Side-chain swaps in a minibinder against a DUF6968 family protein

The surface that the binder covers is formed by a helix, neighbouring strands and stretches of loop, and it mixes hydrophobic side chains with charged and polar ones. It belongs to a DUF6968 family protein from an unclassified Luteimonas, and the sequence here may be one domain of that protein. The binder is a helical miniprotein of 65 residues. All structures and binding effects below are computed, and only experiments could confirm them.

Target sequence: MDEDLPPIPDHDTPTIAERELVLREGEREQAVRVAFGTPRRDVPVADGGHDWRCPLRIVIGGDEIRRQGLGIDSWQALQVAFAIAREELATLAARPGAELRVLGVVLDPAHPELPHRPGPPWIP

Starting binder: KISVEELLKIVLKRALKVYKYAYGIDDDDDDDDDDFEPKMPSSETGFLIIQYVIQRYLKTYLAKQ

The predicted pose of the binder on its target:
């Protein structure tokens, strides 16, 4: 597959959702901030149109990393961005002796996107 | 004419390219190294990226019909 398309943009967009967490590793604590940007339809594709991009910023202490969720539409771009964020948080929480907390509640490494498990399984 | 195995290789190669863009991984080695073993994460993120790649292929194919 040859893709001689323009480069995919990687600039930020306005934040539409964010979450602040605390990462503790032994006696070290770092603020973690996760921010999703508004999706943009600015990903060039071979048929001359554009697909969607949802920027994701993750700031750990003073270090910022950037990610991009791509999709056929804005929904999928967001979905991918959320999955990336979930994996990054799960990786942090899985470190030996590490804890991630939201509002003082330790996150379950299996569900790092929530401060506690969702309601009972019988409530969708 | 394309075998399922060949199609899977094409999809995985493209998915790796998408993964690199998603993670801001810059390939400054200036090699288009097909010999390099591409490894997508076997996680939810990897699956979703592969799904996007397949859907993009299907959408492009159907638009040519």
């Amino acid at each position: 597959m040859d893709e001689d398309l323009p480069p995919i943009p990687d600039h930020d967009t306005p934040t539409i959702a964010e979450r602040e967490l605390v990462l503790r590793e032994g006696e070290r604590e770092q603020a973690v901030r996760v921010a999703f940007g508004t999706p943009r339809r600015d990903v060039p594709v071979a048929d001359g149109g554009h697909d969607w991009r949802c920027p994701l910023r993750i700031v750990i202490g003073g270090d910022e990393i950037r990610r991009q969720g791509l999709g056929i539409d804005s929904w999928q771009a967001l979905q991918v961005a959320f999955a990336i964020a979930r994996e990054e948080l799960a990786t942090l929480a899985a470190r030996p002796g590490a804890e991630l907390r939201v509002l003082g509640v330790v996150l379950d490494p299996a569900h790092p996107e929530l401060p506690h498990r969702p309601g009972p399984p019988w409530i969708p | 004419k394309i075998s399922v195995e060949e199609l899977l290789k094409i999809v995985l190669k493209r998915a790796l390219k998408v993964y690199k863009y998603a993670y801001g991984i810059d390939d400054d080695d200036d090699d288009d190294d097909d010999d390099f073993e591409p490894k997508m994460p076997s996680s939810e993120t990897g699956f979703l990226i592969i799904q996007y790649v397949i859907q993009r292929y299907l959408k492009t194919y159907l638009a040519k019909q």

At the start, binder residues 21 to 23, in the first helix, meet target Ile8, Arg67, Gln68 and Ile84. The binder's third helix runs from target Glu87 across Val80 and Ile72 to Asp51. Each variant is built on the working design, the best one so far, and compared with it.

The likely effect of Gln51→Glu is that binding gets neither stronger nor weaker. This third-helix residue only grazes target Gln76, both as an amide and as an acid, so the new charge appears to have little to act on. The starting binder remains the working design.

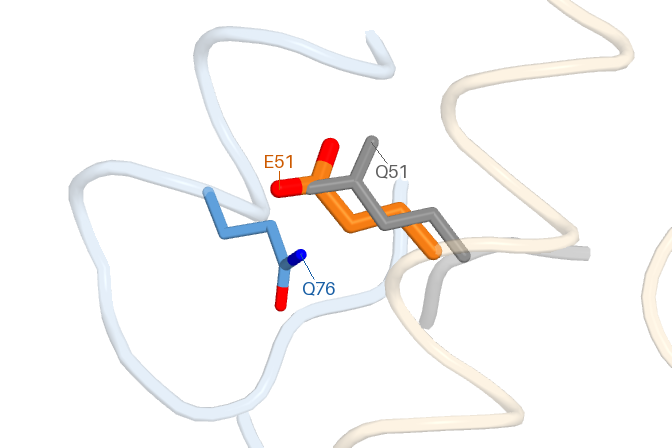
Gln51→Glu beside target Gln76, with the old side chain in gray, the new one in orange and target residues in blue. Throughout, dashed lines are the polar contacts of just the one model drawn; the description keeps to bonds found in a majority of the models.

Due to Arg14→Leu/Glu44→Thr/Leu48→Ala, the modelled interaction is undermined. In the third helix, Glu44 rests on target Ala83 and forms a salt bridge with Arg86, whereas threonine is short, uncharged and hardly reaches Arg86. Leu48 lies against target Gln79 and Val80, and alanine keeps only a faint touch on Val80. Arg14, in the first helix, has just a marginal contact with target Met1 to lose. The loss of charge pairing and packing along the target helix is a plausible cause, though the swaps cannot be separated. None is kept.

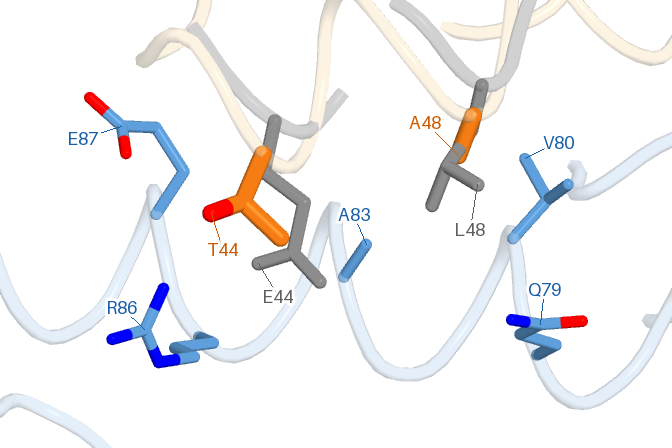
Glu44→Thr and Leu48→Ala with target Gln79, Val80, Ala83, Arg86 and Glu87.

Ala22→Ser/Asp31→Ile/Ser43→Thr is predicted to strengthen binding to the target. Residue 22 already makes a backbone-to-backbone hydrogen bond with target Gln68, and serine keeps it while adding a hydroxyl that bonds to the same backbone. Residue 31, in the second helix, has no lasting target contact in either form. Thr43 gives up the hydrogen bond from Ser43 to target Glu87, and the contacts of binder Glu44 and Thr45 with target Ala83 lapse. The serine bond is the most visible gain, but the credit belongs to the set, which enters the working design.

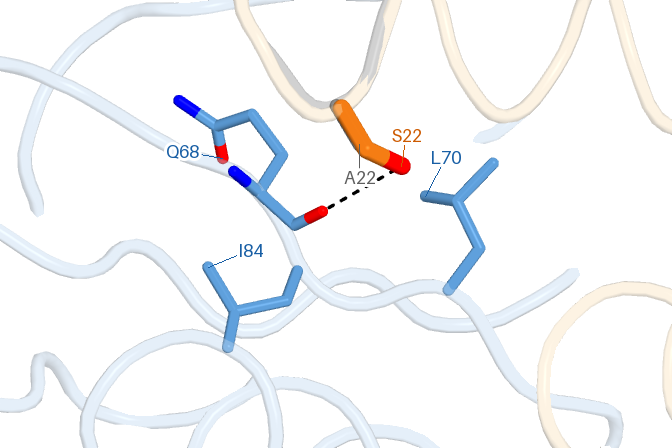
Ala22→Ser with target Gln68, Leu70 and Ile84.

The Ser42→Lys variant shows no gain and no loss in predicted binding. Ser42, in the second helix, touches target Glu87 and hydrogen-bonds to it through the backbone. Lysine might seem a natural partner for that acid, but it finds no stable contact. Meanwhile binder Glu44 settles on target Ala83 and Thr45 bonds to Glu87, which may compensate. Ser42 stays.

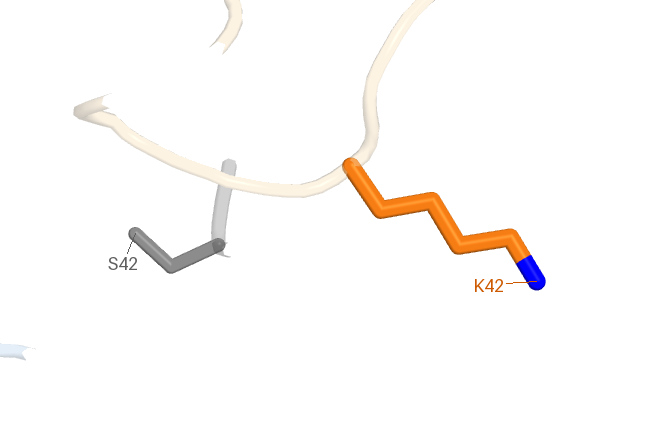
Ser42→Lys, with the old binder laid onto the new pose and no target residue close enough to draw.

The Tyr52→Phe/Arg56→Lys/Ala63→Glu variant loses a great deal of predicted affinity. All these swaps are in the third helix. Tyr52 hydrogen-bonds to target Asp51 and packs against Asp51, Leu70, Gly71, Ile72 and Gln76. Phenylalanine keeps most of the packing but loses Ile72 and, lacking a hydroxyl, the bond. Arg56 lies on target Val45 and Ile72 and pairs with Asp47 and Asp51, while lysine holds only Asp51. Glu63 puts a negative charge near target Asp47, where alanine made no contact. Even conservative swaps can evidently shed useful contacts, though repulsion may share the blame. The set is discarded.

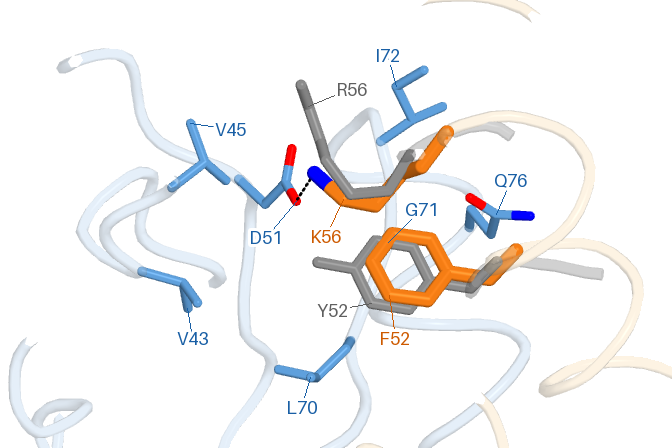
Tyr52→Phe and Arg56→Lys with target Val45, Asp51, Leu70, Gly71, Ile72 and Gln76.

The likely effect of Gln55→Arg is that binding stays about the same. Arginine preserves this third-helix position's packing on target Ile72 but loses the hydrogen bond to Gln76, and binder Glu44 regains its contact with target Ala83. The bond to Gln76 therefore seems dispensable, at least with a long side chain still covering Ile72. The working design keeps Gln55.

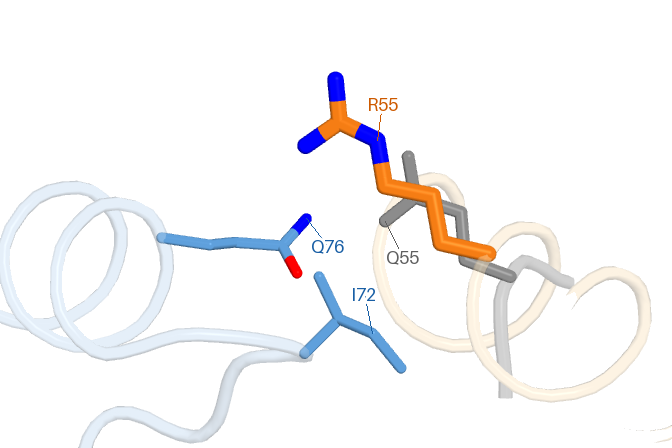
Gln55→Arg with target Ile72 and Gln76.

Due to Tyr21→Asn, the computed interaction is reinforced. In the working design the tyrosine lies against target Ile8, Gln68 and Leu70 and bonds to the backbone of Pro9. The smaller asparagine instead touches target Leu5 and hydrogen-bonds to Gln68 and the backbone of Pro6. Binder Arg14 now engages the target's N-terminal loop too, packing on Asp2 and Leu5 and bonding to the Glu3 backbone. A compact polar residue seems to let that loop lie along the first helix, outweighing losses such as the contact of binder Val18 with target Leu70. Asn21 is carried forward.

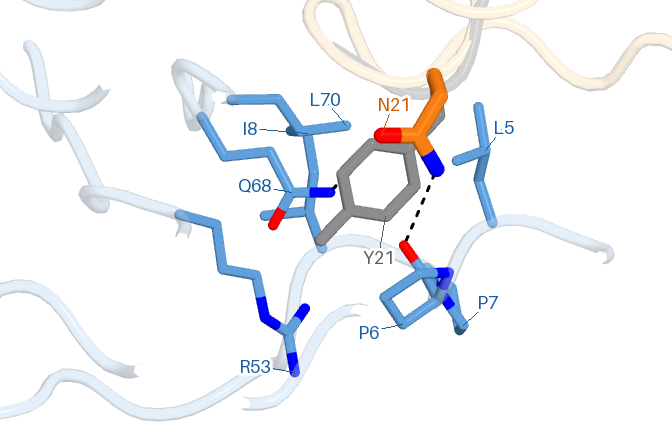
Tyr21→Asn with target Leu5, Pro6, Pro7, Ile8, Gln68 and Leu70.

Asn21→Leu/Ser22→Ala/Lys59→Pro sharply weakens predicted binding to the target. Leucine is close to asparagine in size, but its side chain cannot hydrogen-bond, and it trades target Leu5, Pro6 and Gln68 for Ile8. Ala22 retains only the backbone-to-backbone bond with Gln68. Pro59 loses the lysine's contact with target Ile72 and may distort the third helix, where Arg56 also leaves Ile72. With both helices disturbed, no single swap can be blamed, and all are rejected.

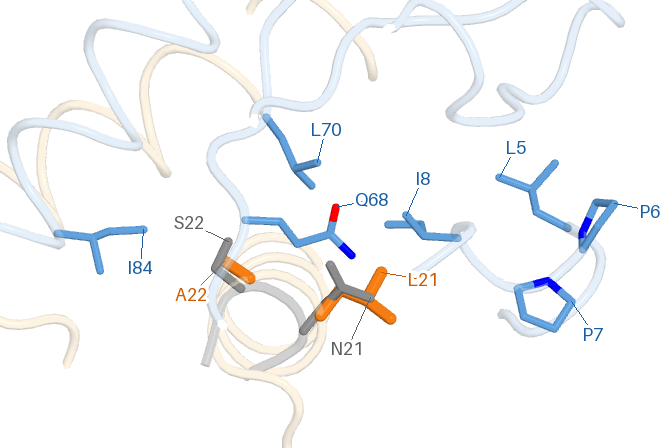
Asn21→Leu and Ser22→Ala with target Leu5, Pro6, Ile8, Gln68 and Leu70.

The Asn21→Asp/Ile49→Leu/Tyr52→Ala variant is one to drop, as it is predicted to bind far worse. It has no reliable modelled pose, so only the old contacts can guide the reading. Aspartate lacks the amide donor that Asn21 can offer the backbone of target Pro6. Alanine removes the ring that fills the space between target Asp51, Leu70 and Gln76. Ile49, in the third helix, only brushes target Val80, which makes the other swaps likelier suspects without proving either.

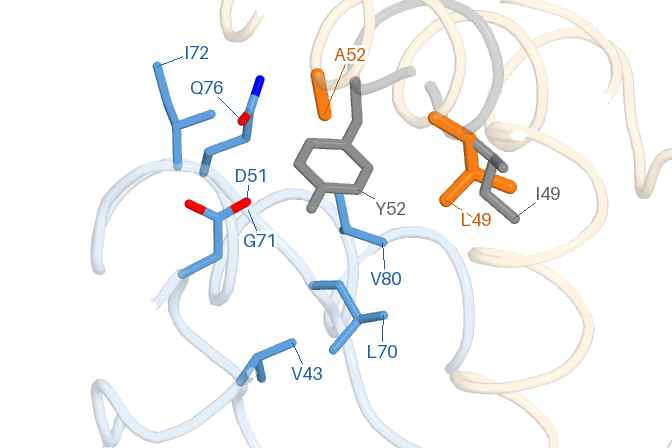
Tyr52→Ala and Ile49→Leu with target Asp51, Leu70, Gly71, Ile72, Gln76 and Val80.

The Ser22→Glu variant of the binder loses much of its predicted affinity. Serine's hydrogen bonds to the Gln68 backbone vanish, and glutamate makes only glancing contact with target Arg67, Gln68 and Leu70. Binder Arg14 and Val18 also come off target Leu5, and a new salt bridge from Arg14 to target Asp2 does not make up the difference. Since this swap comes alone, it suggests that a long, charged side chain does not fit where the backbones meet. Ser22 remains.

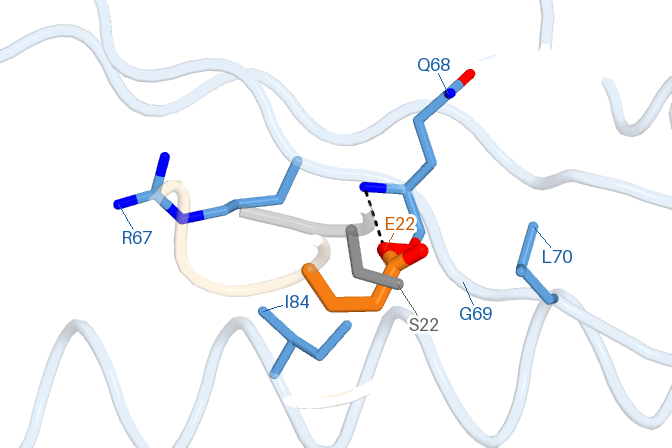
Ser22→Glu with target Arg67, Gln68, Gly69, Leu70 and Ile84.

The likely effect of Asn21→Thr is that binding holds steady. Threonine reproduces the contact with target Leu5 and the hydrogen bonds to Pro6 and Gln68. It adds a backbone bond to Gln68, and both it and binder Val18 pack on target Leu70, yet these extras bring no clear benefit. The position seems to suit a small, neutral hydrogen-bonding residue, whether amide or hydroxyl. The working design retains Asn21.

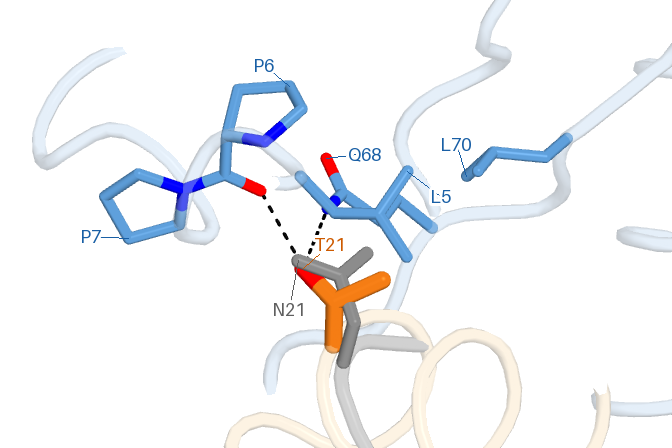
Asn21→Thr with target Leu5, Pro6, Pro7, Gln68 and Leu70.

With Ser42→Arg, the modelled interaction is undisturbed. Serine's contact with target Glu87 goes, and arginine, like lysine before it, forms no salt bridge in its place. A nearby acid apparently offers little unless the basic side chain is placed to meet it. The swap is not adopted.

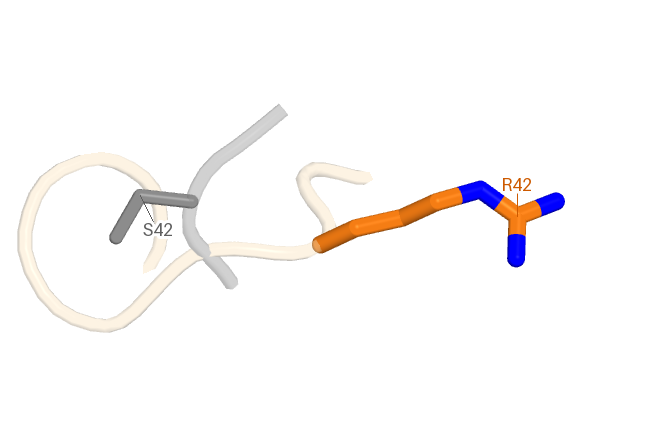
Ser42→Arg, with the old binder laid onto the new pose and no target residue near enough to show.

Pro41→Met is expected to strengthen binding to the target. Pro41, in the second helix, only skims target Glu87, and methionine has no lasting target contact, so direct contacts do not explain the gain. Elsewhere, binder Thr45 now packs on target Ile84 and bonds to its backbone, and binder Val18 returns to target Leu70. Releasing proline's backbone constraint may let the neighbouring helices seat better. Met41 joins the working design.

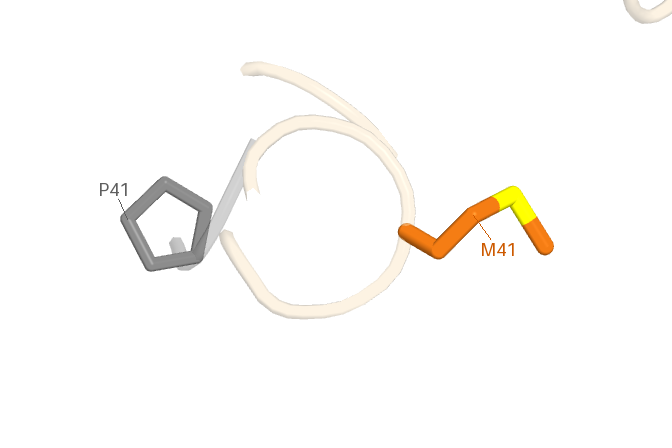
Pro41→Met, with the old binder laid onto the new pose and no target residue within drawing range.

The Arg56→Glu variant is predicted to bind the target worse and is dropped. Arginine forms a salt bridge with target Asp51 while its long stem lies on Val45 and Ile72. Glutamate keeps Val45 but loses Ile72 and sets like charge beside Asp51. Binder Lys59 takes over the salt bridge, without rescuing the result, and binder Arg14 and Tyr57 lose contacts with target Asp2. Together with the earlier lysine variant, this suggests that both charge and reach matter here.

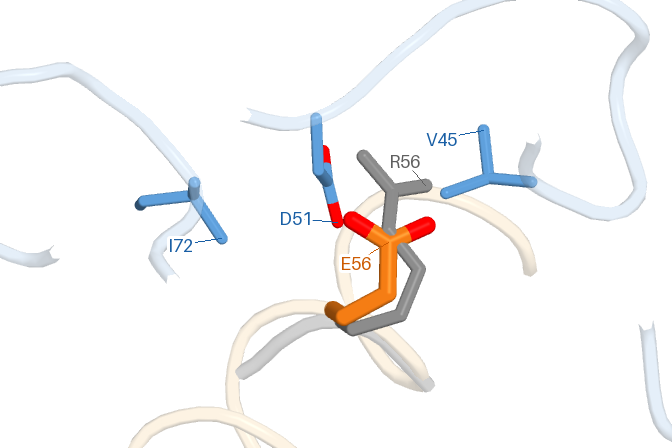
Arg56→Glu with target Val45, Asp51 and Ile72.

The Ser42→Ala variant keeps its predicted affinity. By now Ser42 has no persistent target contact, and alanine has none either, although neighbouring Thr43 comes to rest on target Glu87. Serine, lysine, arginine and alanine all fare alike, so the side chain here seems to matter little. The working design is unchanged.

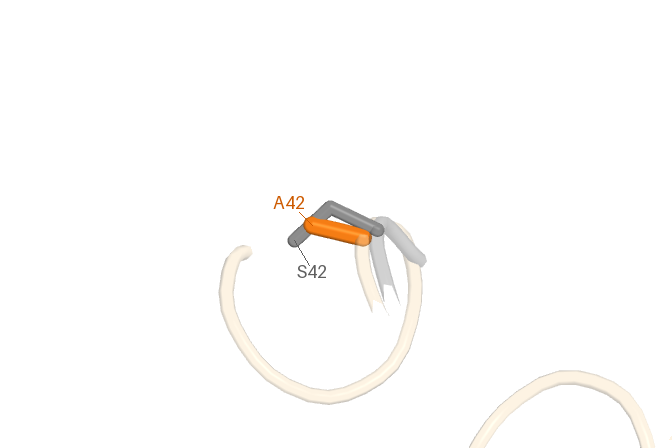
Ser42→Ala, with no target residue close enough to draw.

The likely effect of Lys59→Ile is that binding gets neither stronger nor weaker. Lysine at this stage scarcely touches target Ile72, while isoleucine packs against it. The hydrophobic match is sensible, but it may be too peripheral to count, and Lys59 stays.

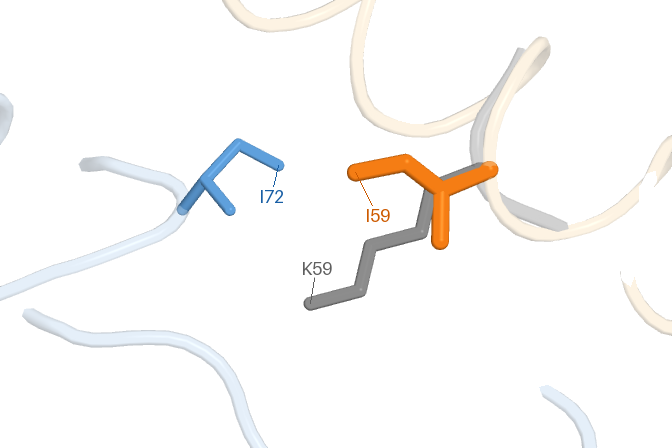
Lys59→Ile beside target Ile72.

With Thr60→Asp, the computed interaction is undisturbed. Thr60, late in the third helix, makes no regular contact with the target, and aspartate only brushes target Ala46. An acid is tolerated here, presumably because it stays clear of the target's aspartates. It is not carried forward.

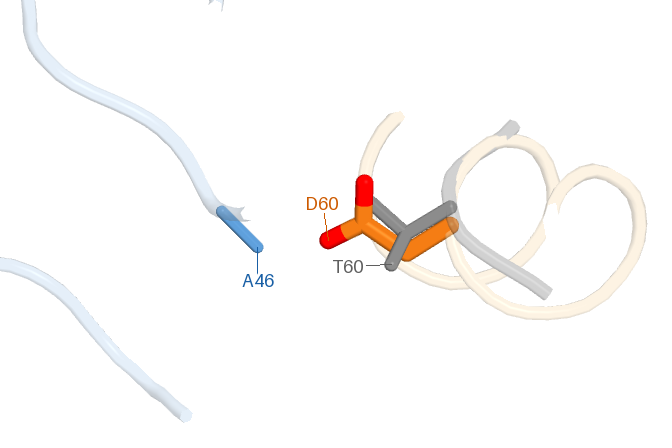
Thr60→Asp beside target Ala46.

Ser22→Leu/Tyr23→Glu/Lys59→Val greatly weakens predicted binding to the target. Leu22 packs on target Leu70 but loses the bonds to the Gln68 backbone, echoing the other large residue tried there. Tyr23 lies against target Arg67 and Ile84, bonds to Arg67 through its backbone and also hydrogen-bonds to Glu87. Glutamate gives all of this up and brings its charge close to target Glu87 and Glu88. Binder Asn21 loses its hydrogen bonds too, while Val59 forfeits only a faint touch on target Ile72. The damage probably centres on the first helix, though it cannot be divided among the swaps. None is kept.

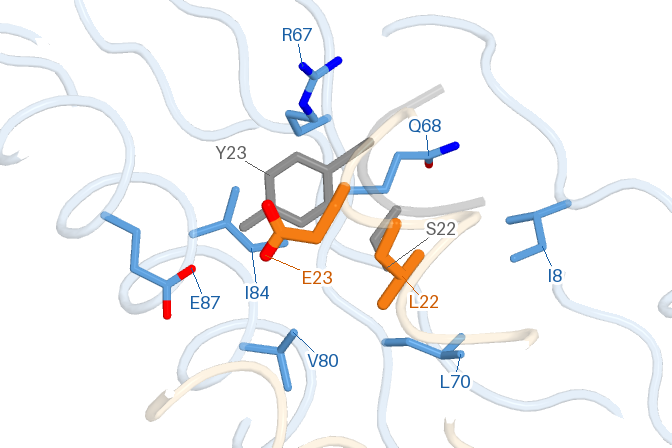
Tyr23→Glu and Ser22→Leu with target Arg67, Gln68, Leu70, Ile84 and Glu87.

The Asp30→Glu variant brings no gain and no loss in predicted binding. Residue 30 sits in the acidic stretch of the second helix and makes no sustained target contact at either length, so little change would be expected. Asp30 stays.

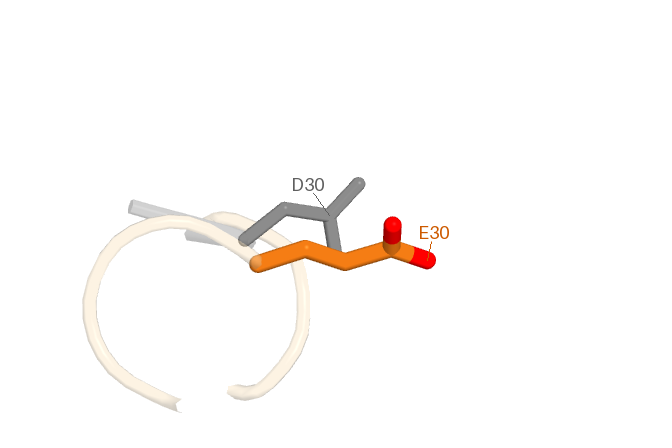
Asp30→Glu, with no target residue near enough to show.

The best design overall is the working design that follows Pro41→Met, carrying Tyr21→Asn/Ala22→Ser/Asp31→Ile/Pro41→Met/Ser43→Thr. It is predicted to bind far better than the starting binder, and its interface is modelled with confidence.

Final binder: KISVEELLKIVLKRALKVYKNSYGIDDDDDIDDDDFEPKMMSTETGFLIIQYVIQRYLKTYLAKQ

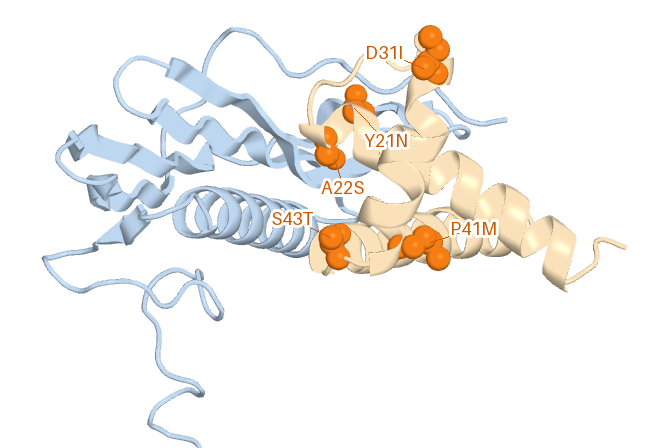
The final complex, with the target in pale blue, the binder in pale orange and the side chains that differ from the start as orange spheres.

In the binder's first helix, the predictions favor a small, neutral hydrogen-bonding residue at 21, asparagine or threonine, linking target Pro6 and Gln68. Position 22 does best small, with serine bonding to the Gln68 backbone. Tyr23 covers target Arg67 and Ile84, while Arg14 and Val18 hold the target's N-terminal loop.

In the third helix, the favored design has an acid at 44 for target Arg86, threonine at 45 for Ile84 and Glu87, and leucine at 48 over Val80. Tyrosine at 52 and arginine at 56 each combine hydrophobic packing with a polar link to target Asp51. The support for 23, 44, 48 and 52 comes from combined swaps, and Thr45 is never varied. Just before this helix, methionine is preferred to proline at 41, whereas 30, 42, 51, 55 and 60 tolerate the swaps tried, as does 59 with isoleucine.

The predictions argue against large side chains at 22 and an acid at 56, and less directly against acids at 21, 23 and 63, proline at 59 and trimming the side chains at 48 or 52.